# Side-chain edits in a minibinder against an ArsR/SmtB transcription factor

This site asks a small helical protein to cover exposed nonpolar side chains while accommodating the serines, threonines and charged groups around them. The target is an ArsR/SmtB family transcription factor from Micrococcales, possibly a single domain of it, and the binder has 67 residues. All structures here are models, and every verdict on binding is a prediction drawn from the modelled interface, with nothing measured.

Target sequence: MSAEELPIAQACIPTTVEAISIEAATEMSIVFKALTDPLRVRMLAAIASDSRGECCVCDLAELANVSQPTVSHHLRVLKDSGLVTSQRRATWVWYRLAPGREPTVSTLLTILNARPVPANARTSA

Starting binder: SLDEIYEAAAEALLSVEGMSPRVVRAFLRSQRRQAERAGSRSEVVRGLLRGMAEFLEAQARAERRRR

Here is the predicted structure of the unmutated complex.
């Protein structure tokens, strides 16, 4: 009986037999969970479509018609998922797409049917 | 369109290093079949996001057991 597998092992749910990156799989799972909330999807789309490529908390609160503490909570979830980064400038905190995540965000917004207005995909550049 | 959604889902899943295209296709085929029975587009999209997260967690668990 060599290394041939028993039929039972092959009857299980299909899994990748090659080594996948556990870190990458875990990170992407967190991303998908972060986007199950429609409000976070709207905030991500707004950041991605902003002509400057960034939004402050107050702008997002006005856009979403919710309180600034609520916006800050959701932005923290997006930041912890790795989709956005923040920068404090004087009294304000600004959020932008995480560097190198622009193609990933575009793909996610397509899944969510919330793709930014087409400008030949240059909005995120 | 739903075709664009599933194409984007495949792209996202295949971005994970080492992910098998065959496994992704099988998973998404199952998800698409379930979606044909769903009542609304928003239900389809949220279900797909949850399904993809659970799929990736299962793949990570399987990989950890191999090590």
């Amino acid at each position: 009986m060599s290394a041939e597998e028993l039929p039972i092992a092959q009857a299980c749910i299909p899994t990748t037999v090659e080594a996948i990156s556990i870190e990458a799989a875990t990170e992407m799972s967190i991303v998908f969970k972060a986007l199950t909330d429609p409000l976070r999807v709207r905030m991500l789309a707004a950041i991605a479509s902003d002509s400057r490529g960034e939004c402050c908390v107050c702008d997002l609160a006005e856009l979403a018609n919710v309180s600034q503490p609520t916006v800050s909570h959701h932005l923290r979830v997006l930041k912890d998922s790795g989709l956005v980064t923040s920068q404090r400038r004087a009294t304000w905190v600004w959020y932008r797409l995480a560097p190198g995540r622009e193609p990933t965000v575009s793909t996610l917004l397509t899944i969510l049917n919330a793709r930014p207005v087409p400008a030949n995909a240059r909005t995120s550049a | 369109s739903l075709d664009e959604i599933y194409e984007a889902a495949a792209e996202a899943l295949l971005s994970v290093e080492g992910m098998s295209p065959r496994v992704v296709r099988a998973f998404l085929r199952s998800q698409r079949r379930q979606a044909e029975r769903a009542g609304s587009r928003s239900e389809v999209v949220r279900g797909l996001l949850r399904g993809m997260a659970e799929f990736l967690e299962a793949q990570a668990r399987a990989e950890r057991r191999r090590r």

At the start, binder helix 1 lies against target F32, T107, T110 and I111. Binder helix 3 runs from target L112 past L35 and F32 to I20 and I22, and binder E57 forms a salt bridge with target K33. Each round edits the best design so far and is compared with it. Edits always refer to the binder.

Round 1. L49M, M52L and A60L, all in helix 3, together leave computed binding about level. The flexible methionine keeps the contacts of L49 with target F32, L35 and T36 and adds I111 and L112. Binder L52 also reaches target I111, and binder L60 settles against target I22, A25 and T26. Binder A53, however, loses its backbone hydrogen bond to target S29, so gains and losses may cancel. The edits are not kept.

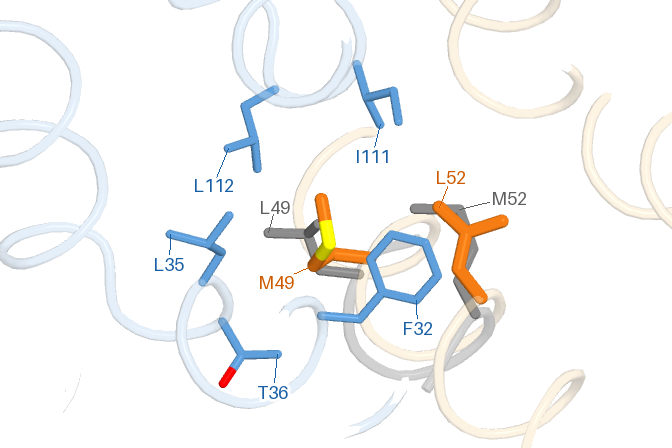
L49M and M52L near target F32, L35, T36, I111 and L112, with old side chains gray, new ones orange and target residues blue. Throughout, dashed lines are the polar contacts of just the one model drawn; the text goes by what most predictions agree on, which may be fewer bonds.

Round 2. With A9L, in helix 1, computed binding goes down sharply. The leucine rests on target I111, which the alanine only grazes, but binder A8, E11 and A12 lose their contacts with target T110, T107 and F32, respectively. The extra bulk probably displaces the helix, and A9 stays.

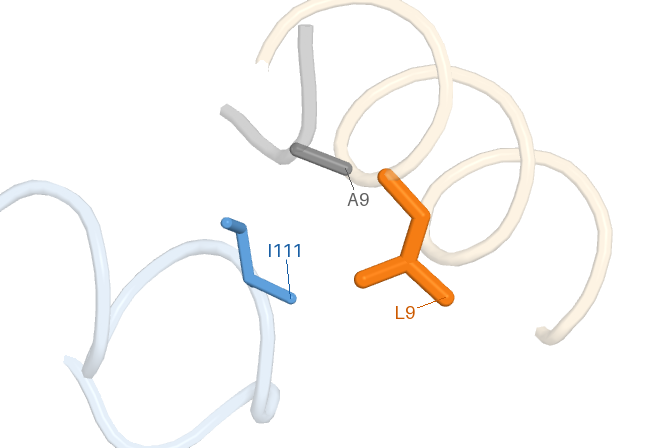
A9L beside target I111.

Round 3. I5V, in the N-terminal loop, and M52L, in helix 3, come out behind in the prediction and are dropped. Each new residue keeps its partner, target I111 and F32 respectively. Elsewhere, binder L13 and L49 lose target F32, and binder A53 draws back from target S29. Looser coverage of the phenylalanine may be the cost, though neither edit is tested alone.

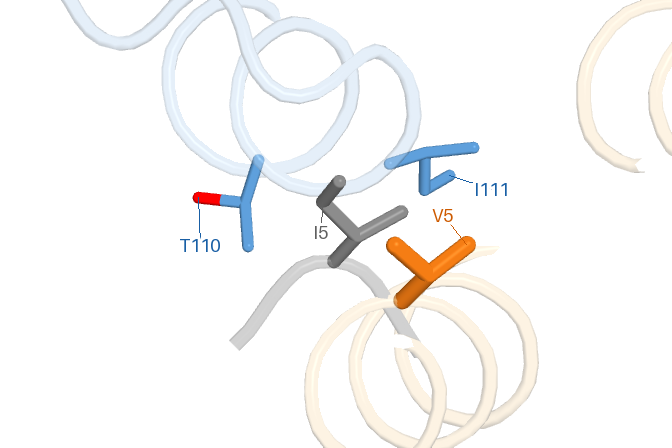
I5V with target T110 and I111.

Round 4. A9V, in helix 1, is predicted to be very harmful and is discarded. The valine makes no lasting contact with the target, and the same helix 1 contacts disappear as with leucine. Both results suggest that this position has little room for more than a methyl group.

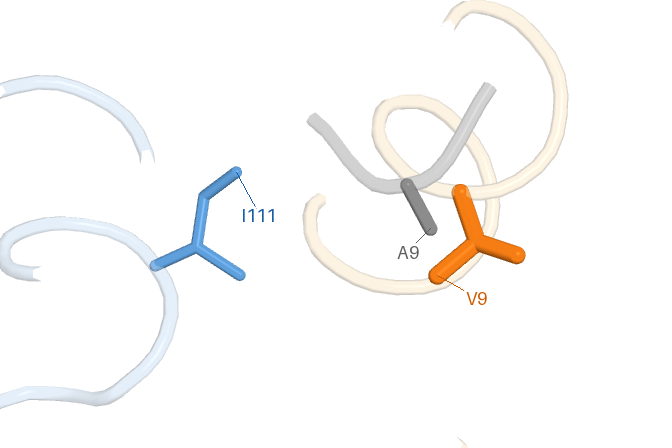
A9V near target I111.

Round 5. V23N in helix 2, with L49I and L56D in helix 3, comes out far behind in the prediction and is set aside. The variant cannot be placed reliably on the target, so its contacts are unknown. Binder L56 normally sits among target A25, M28, S29 and F32, a mostly nonpolar setting where burying a carboxylate would be costly. That is a plausible cause, but the other edits may contribute.

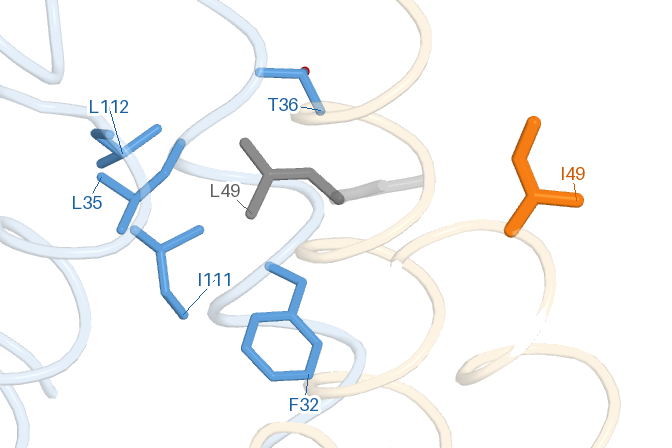
L49I, laid onto the earlier design's pose, with target F32, L35, T36, I111 and L112.

Round 6. Computed binding goes down steeply with E17W, A53L and R67Y, which are not retained. The model finds no dependable arrangement for the complex. Before editing, loop residue E17 shares a backbone hydrogen bond with target S21, helix 3 residue A53 fits against target S29 and K33, and the terminal R67 has no steady partner. Crowding by the larger residues at 17 or 53 is a possible explanation.

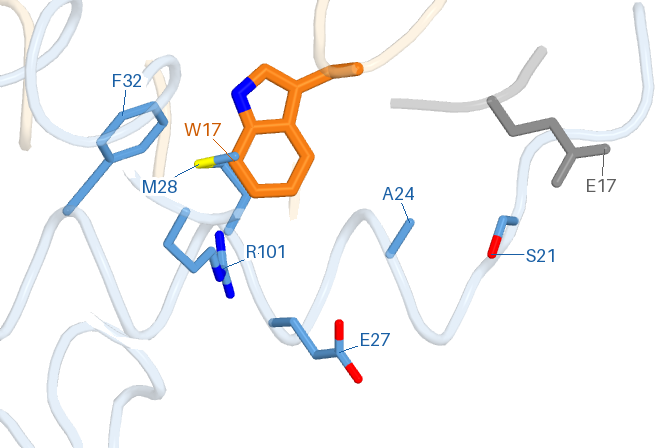
E17W, laid onto the earlier design's pose, with target S21, A24, E27, M28, F32 and R101.

Round 7. A12L in helix 1 and L49F in helix 3 are together predicted to be helpful, and both are carried forward. Binder L12 keeps the alanine's contact with target F32 and extends to T107 and L108. Binder F49 retains target F32 and L35, gives up T36, and gains L108, I111 and L112. The larger side chains appear to fill the nonpolar space between two target helices, outweighing the contacts that binder A8 and E11 lose with target T110 and T107. The credit cannot be divided between them.

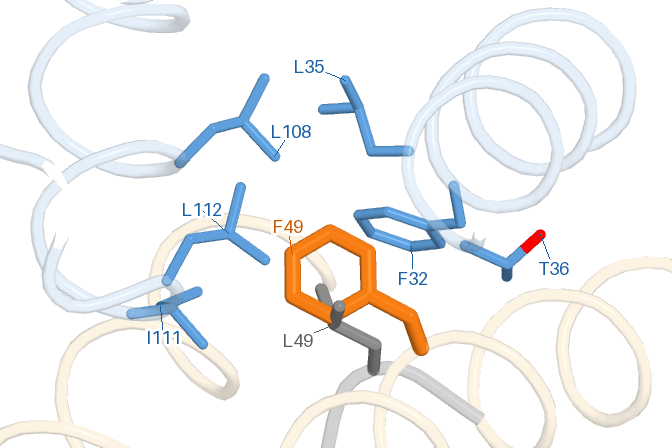
L49F among target F32, L35, T36, L108, I111 and L112.

Round 8. R22K in helix 2, with M52W and E63D in helix 3, is predicted to be very harmful and is not adopted. No trustworthy pose emerges. In the unedited design, binder R22 only brushes target A3, binder M52 touches target F32, and binder E63 lies along target A19, I20 and I22. Tryptophan may be too bulky beside the phenylalanine, or aspartate too short to replace glutamate, but these remain guesses.

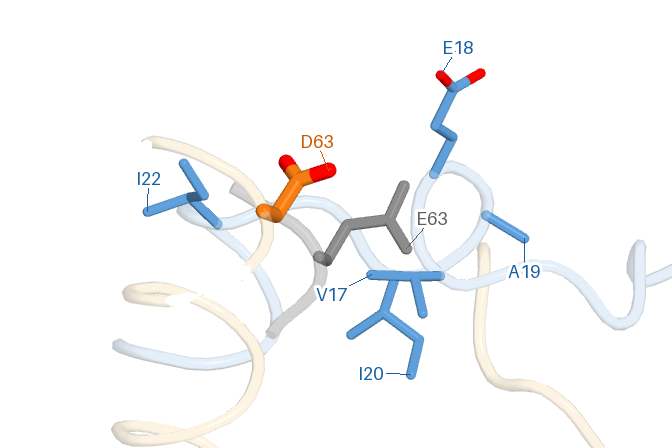
E63D with target V17, E18, A19, I20 and I22.

Round 9. Q59M, in helix 3, is predicted to be harmless but no real help. Methionine makes fuller contact with target I20 than glutamine does, and binder V16 and R67 pick up target M28 and I22. These additions near the edge of the site seem to count for little, and Q59 remains.

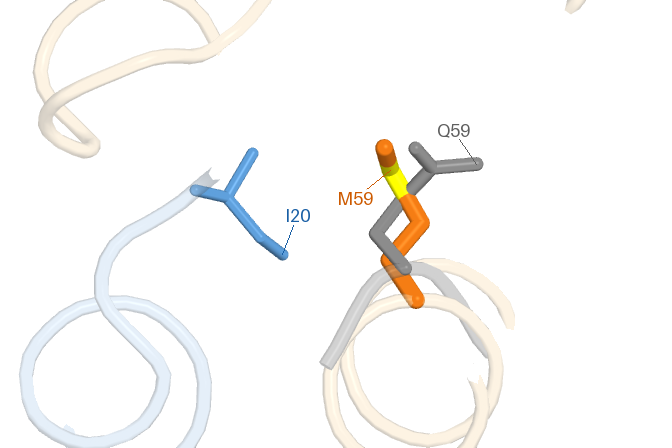
Q59M beside target I20.

Round 10. Computed binding holds steady with E17P, in the loop after helix 1, and Q34L, in helix 2. Proline preserves the backbone hydrogen bond with target S21 and adds nonpolar contact with that residue, suggesting that the glutamate side chain is dispensable. Position 34 stays clear of the target. The best design so far is unchanged.

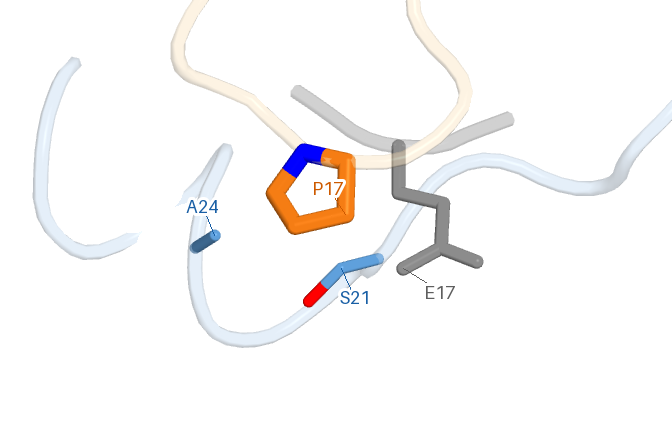
E17P with target S21 and A24.

Round 11. A8V and E11T, both in helix 1, come out about even in the prediction and are left behind. Valine meets target I111 as alanine does, while threonine gives up the glutamate's faint contact with target T107. Binder L12 and L13 lose target L108 and F32, and binder R67 gains target I22, with little net effect.

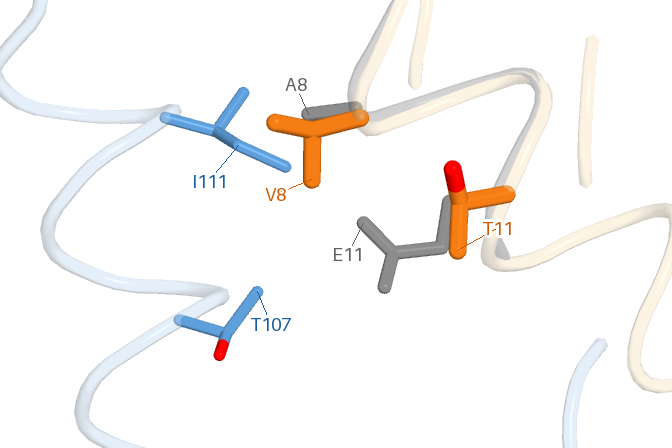
A8V and E11T near target T107 and I111, with the old binder laid onto the new pose.

Round 12. With E4V, in the N-terminal loop, computed binding goes up, and the edit is kept. The glutamate has no steady partner, and the valine only skims target T110, so the contacts do not explain the gain. Removing a charge or changing the loop's preferred shape could be involved.

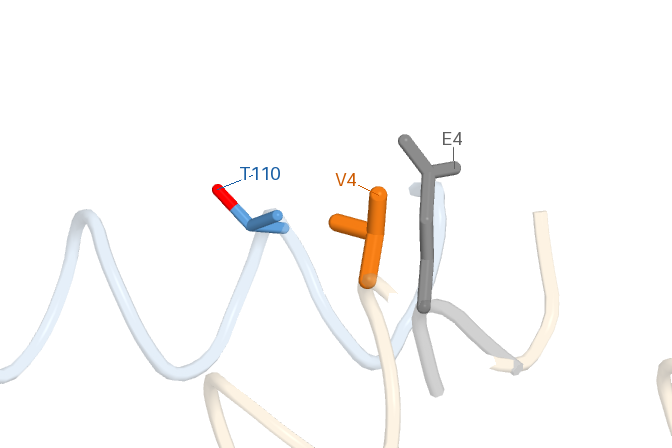
E4V near target T110.

Round 13. Q59M, now added to the design carrying V4, again leaves computed binding essentially unchanged. The helix 3 methionine once more lies against target I20, and binder V16 gains target M28. The repeat supports the inference that extra nonpolar contact here offers little, and the edit is not kept.

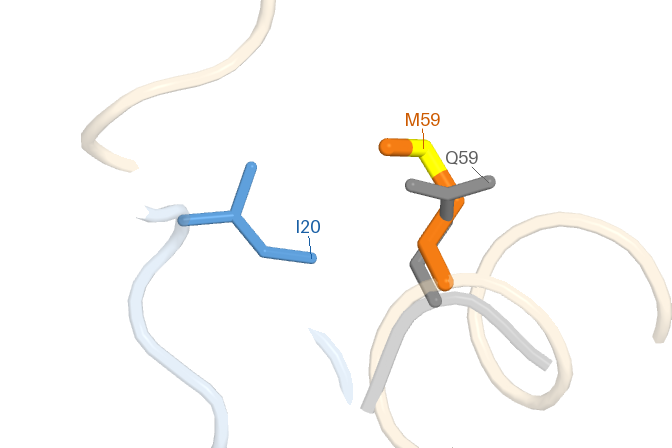
Q59M next to target I20.

Round 14. V45I, in helix 3, makes no clear difference to the prediction. Although larger, isoleucine touches target I111 and L112 more lightly than valine does, while binder E11 regains target T107. An added carbon evidently need not tighten the fit, and V45 stays.

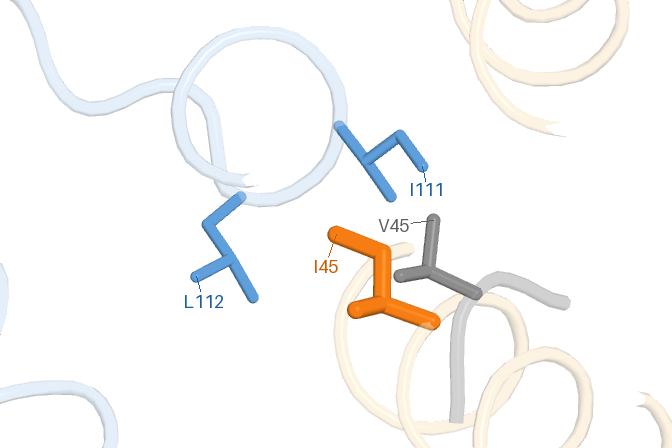
V45I with target I111 and L112.

Round 15. R22K in helix 2, with L48P and F49Y in helix 3, sends computed binding far down and is rejected. The variant has no reliable position on the target. Beforehand, binder R22 touches target E5 and binder L48 grazes target I111. Proline could disrupt helix 3, and tyrosine would bring a hydroxyl into the nonpolar pocket that F49 occupies. Neither effect is isolated, nor is that of R22K.

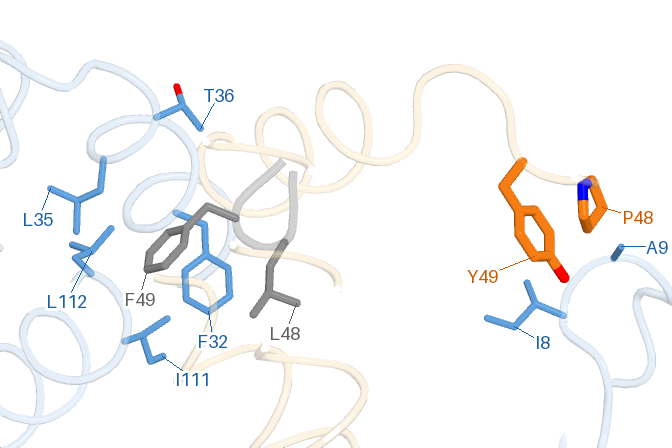
F49Y and L48P, laid onto the earlier design's pose, with target I8, A9, F32, L35, T36, I111 and L112.

Round 16. I5S and E17P, both in loops, and R46I, in helix 3, come out ahead in the prediction and are all retained. Position 5 trades nonpolar contact with target I111 for a backbone hydrogen bond to it, while binder V4 and A9 close onto target I111 and binder A8 onto target T110. Binder P17 keeps the bond to target S21, rests against it, and removes a negative charge near target E18. Binder I46 covers target T36, D37 and P38, where arginine only grazes T36. Since E17P brings no gain in round 10, the other edits may matter more, although the background differs.

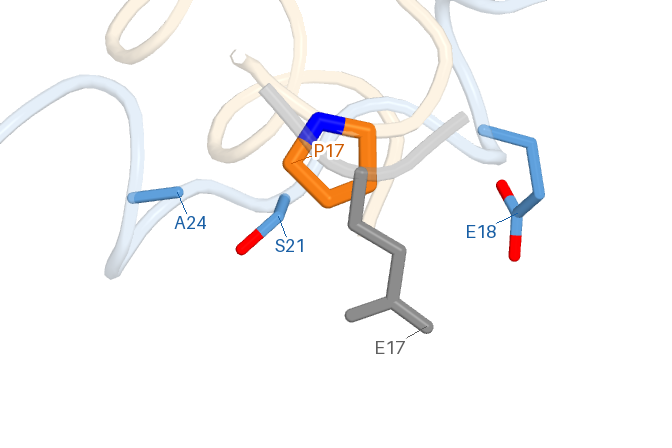
E17P with target E18, S21 and A24.

Round 17. A62L, in helix 3, is predicted to be harmless, with no benefit. Neither residue makes steady contact with the target, so the added nonpolar surface presumably has nothing to cover. A62 stays.

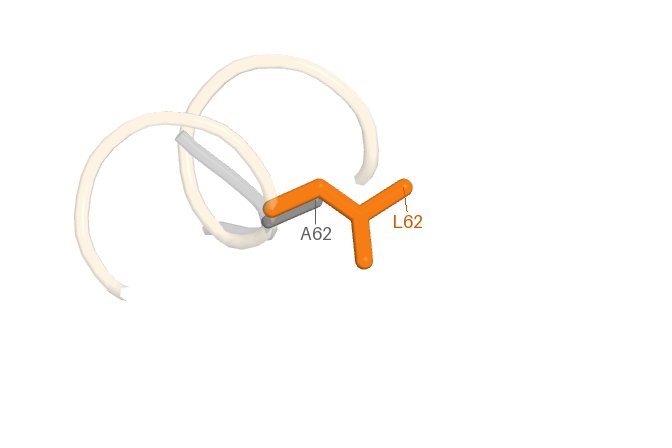
A62L, with no target residue close enough to be drawn.

Round 18. S30D, in helix 2, leaves computed binding about where it was and is not taken up. Both serine and aspartate stay off the interface, which probably explains why the new charge is tolerated.

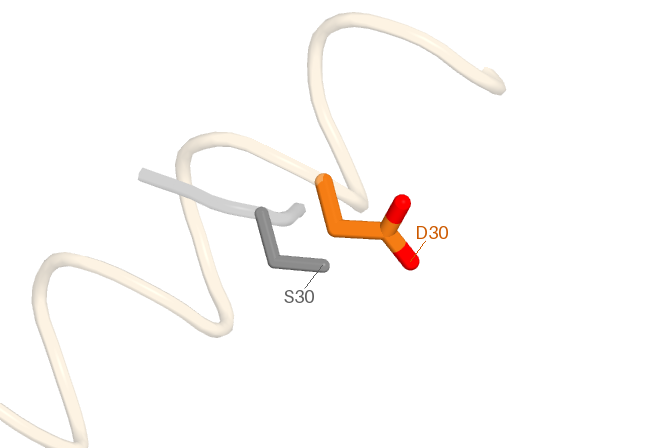
S30D, with no target residue within drawing range.

The best design overall is that of round 16, carrying E4V, I5S, A12L, E17P, R46I and L49F. It comes out far ahead of the start in predicted binding, and its interface is modelled with confidence.

Final binder: SLDVSYEAAAELLLSVPGMSPRVVRAFLRSQRRQAERAGSRSEVVIGLFRGMAEFLEAQARAERRRR

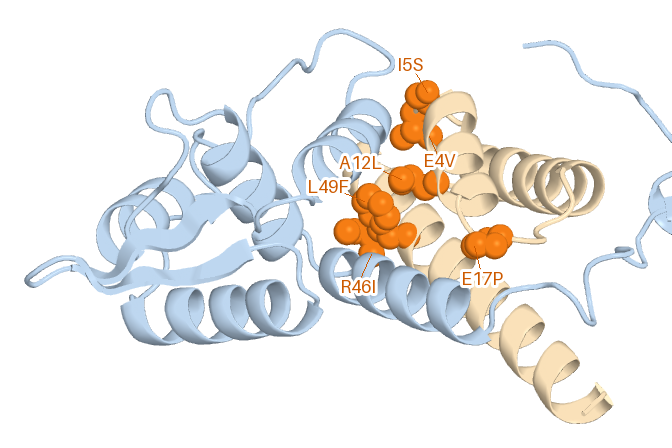
The final complex, with the target pale blue, the binder pale orange and side chains that differ from the start as orange spheres.

The predictions favor a binder that fills the nonpolar patch formed by target F32, L35, L108, I111 and L112. Leucine at binder position 12 and phenylalanine at 49, introduced together, do this alongside L13, V45, M52 and L56. Isoleucine at 46 extends the covered surface toward target P38. Near target I111, the favored design has valine at 4, serine at 5 and, most clearly, alanine at 9. Its polar anchors are backbone hydrogen bonds from binder S5, P17 and A53 to target I111, S21 and S29, a bond from binder R41 to the backbone of target L112, and the pairing of binder E57 with target S29 and K33.

The predictions most directly disfavor leucine or valine at binder position 9. Aspartate at 56, proline at 48, tyrosine at 49, tryptophan at 17 or 52 and leucine at 53 also warrant caution, though each appears only in a combination of edits. Extra nonpolar bulk at 45 or 59, and the changes tried at 30, 34 and 62 away from the interface, bring no predicted gain.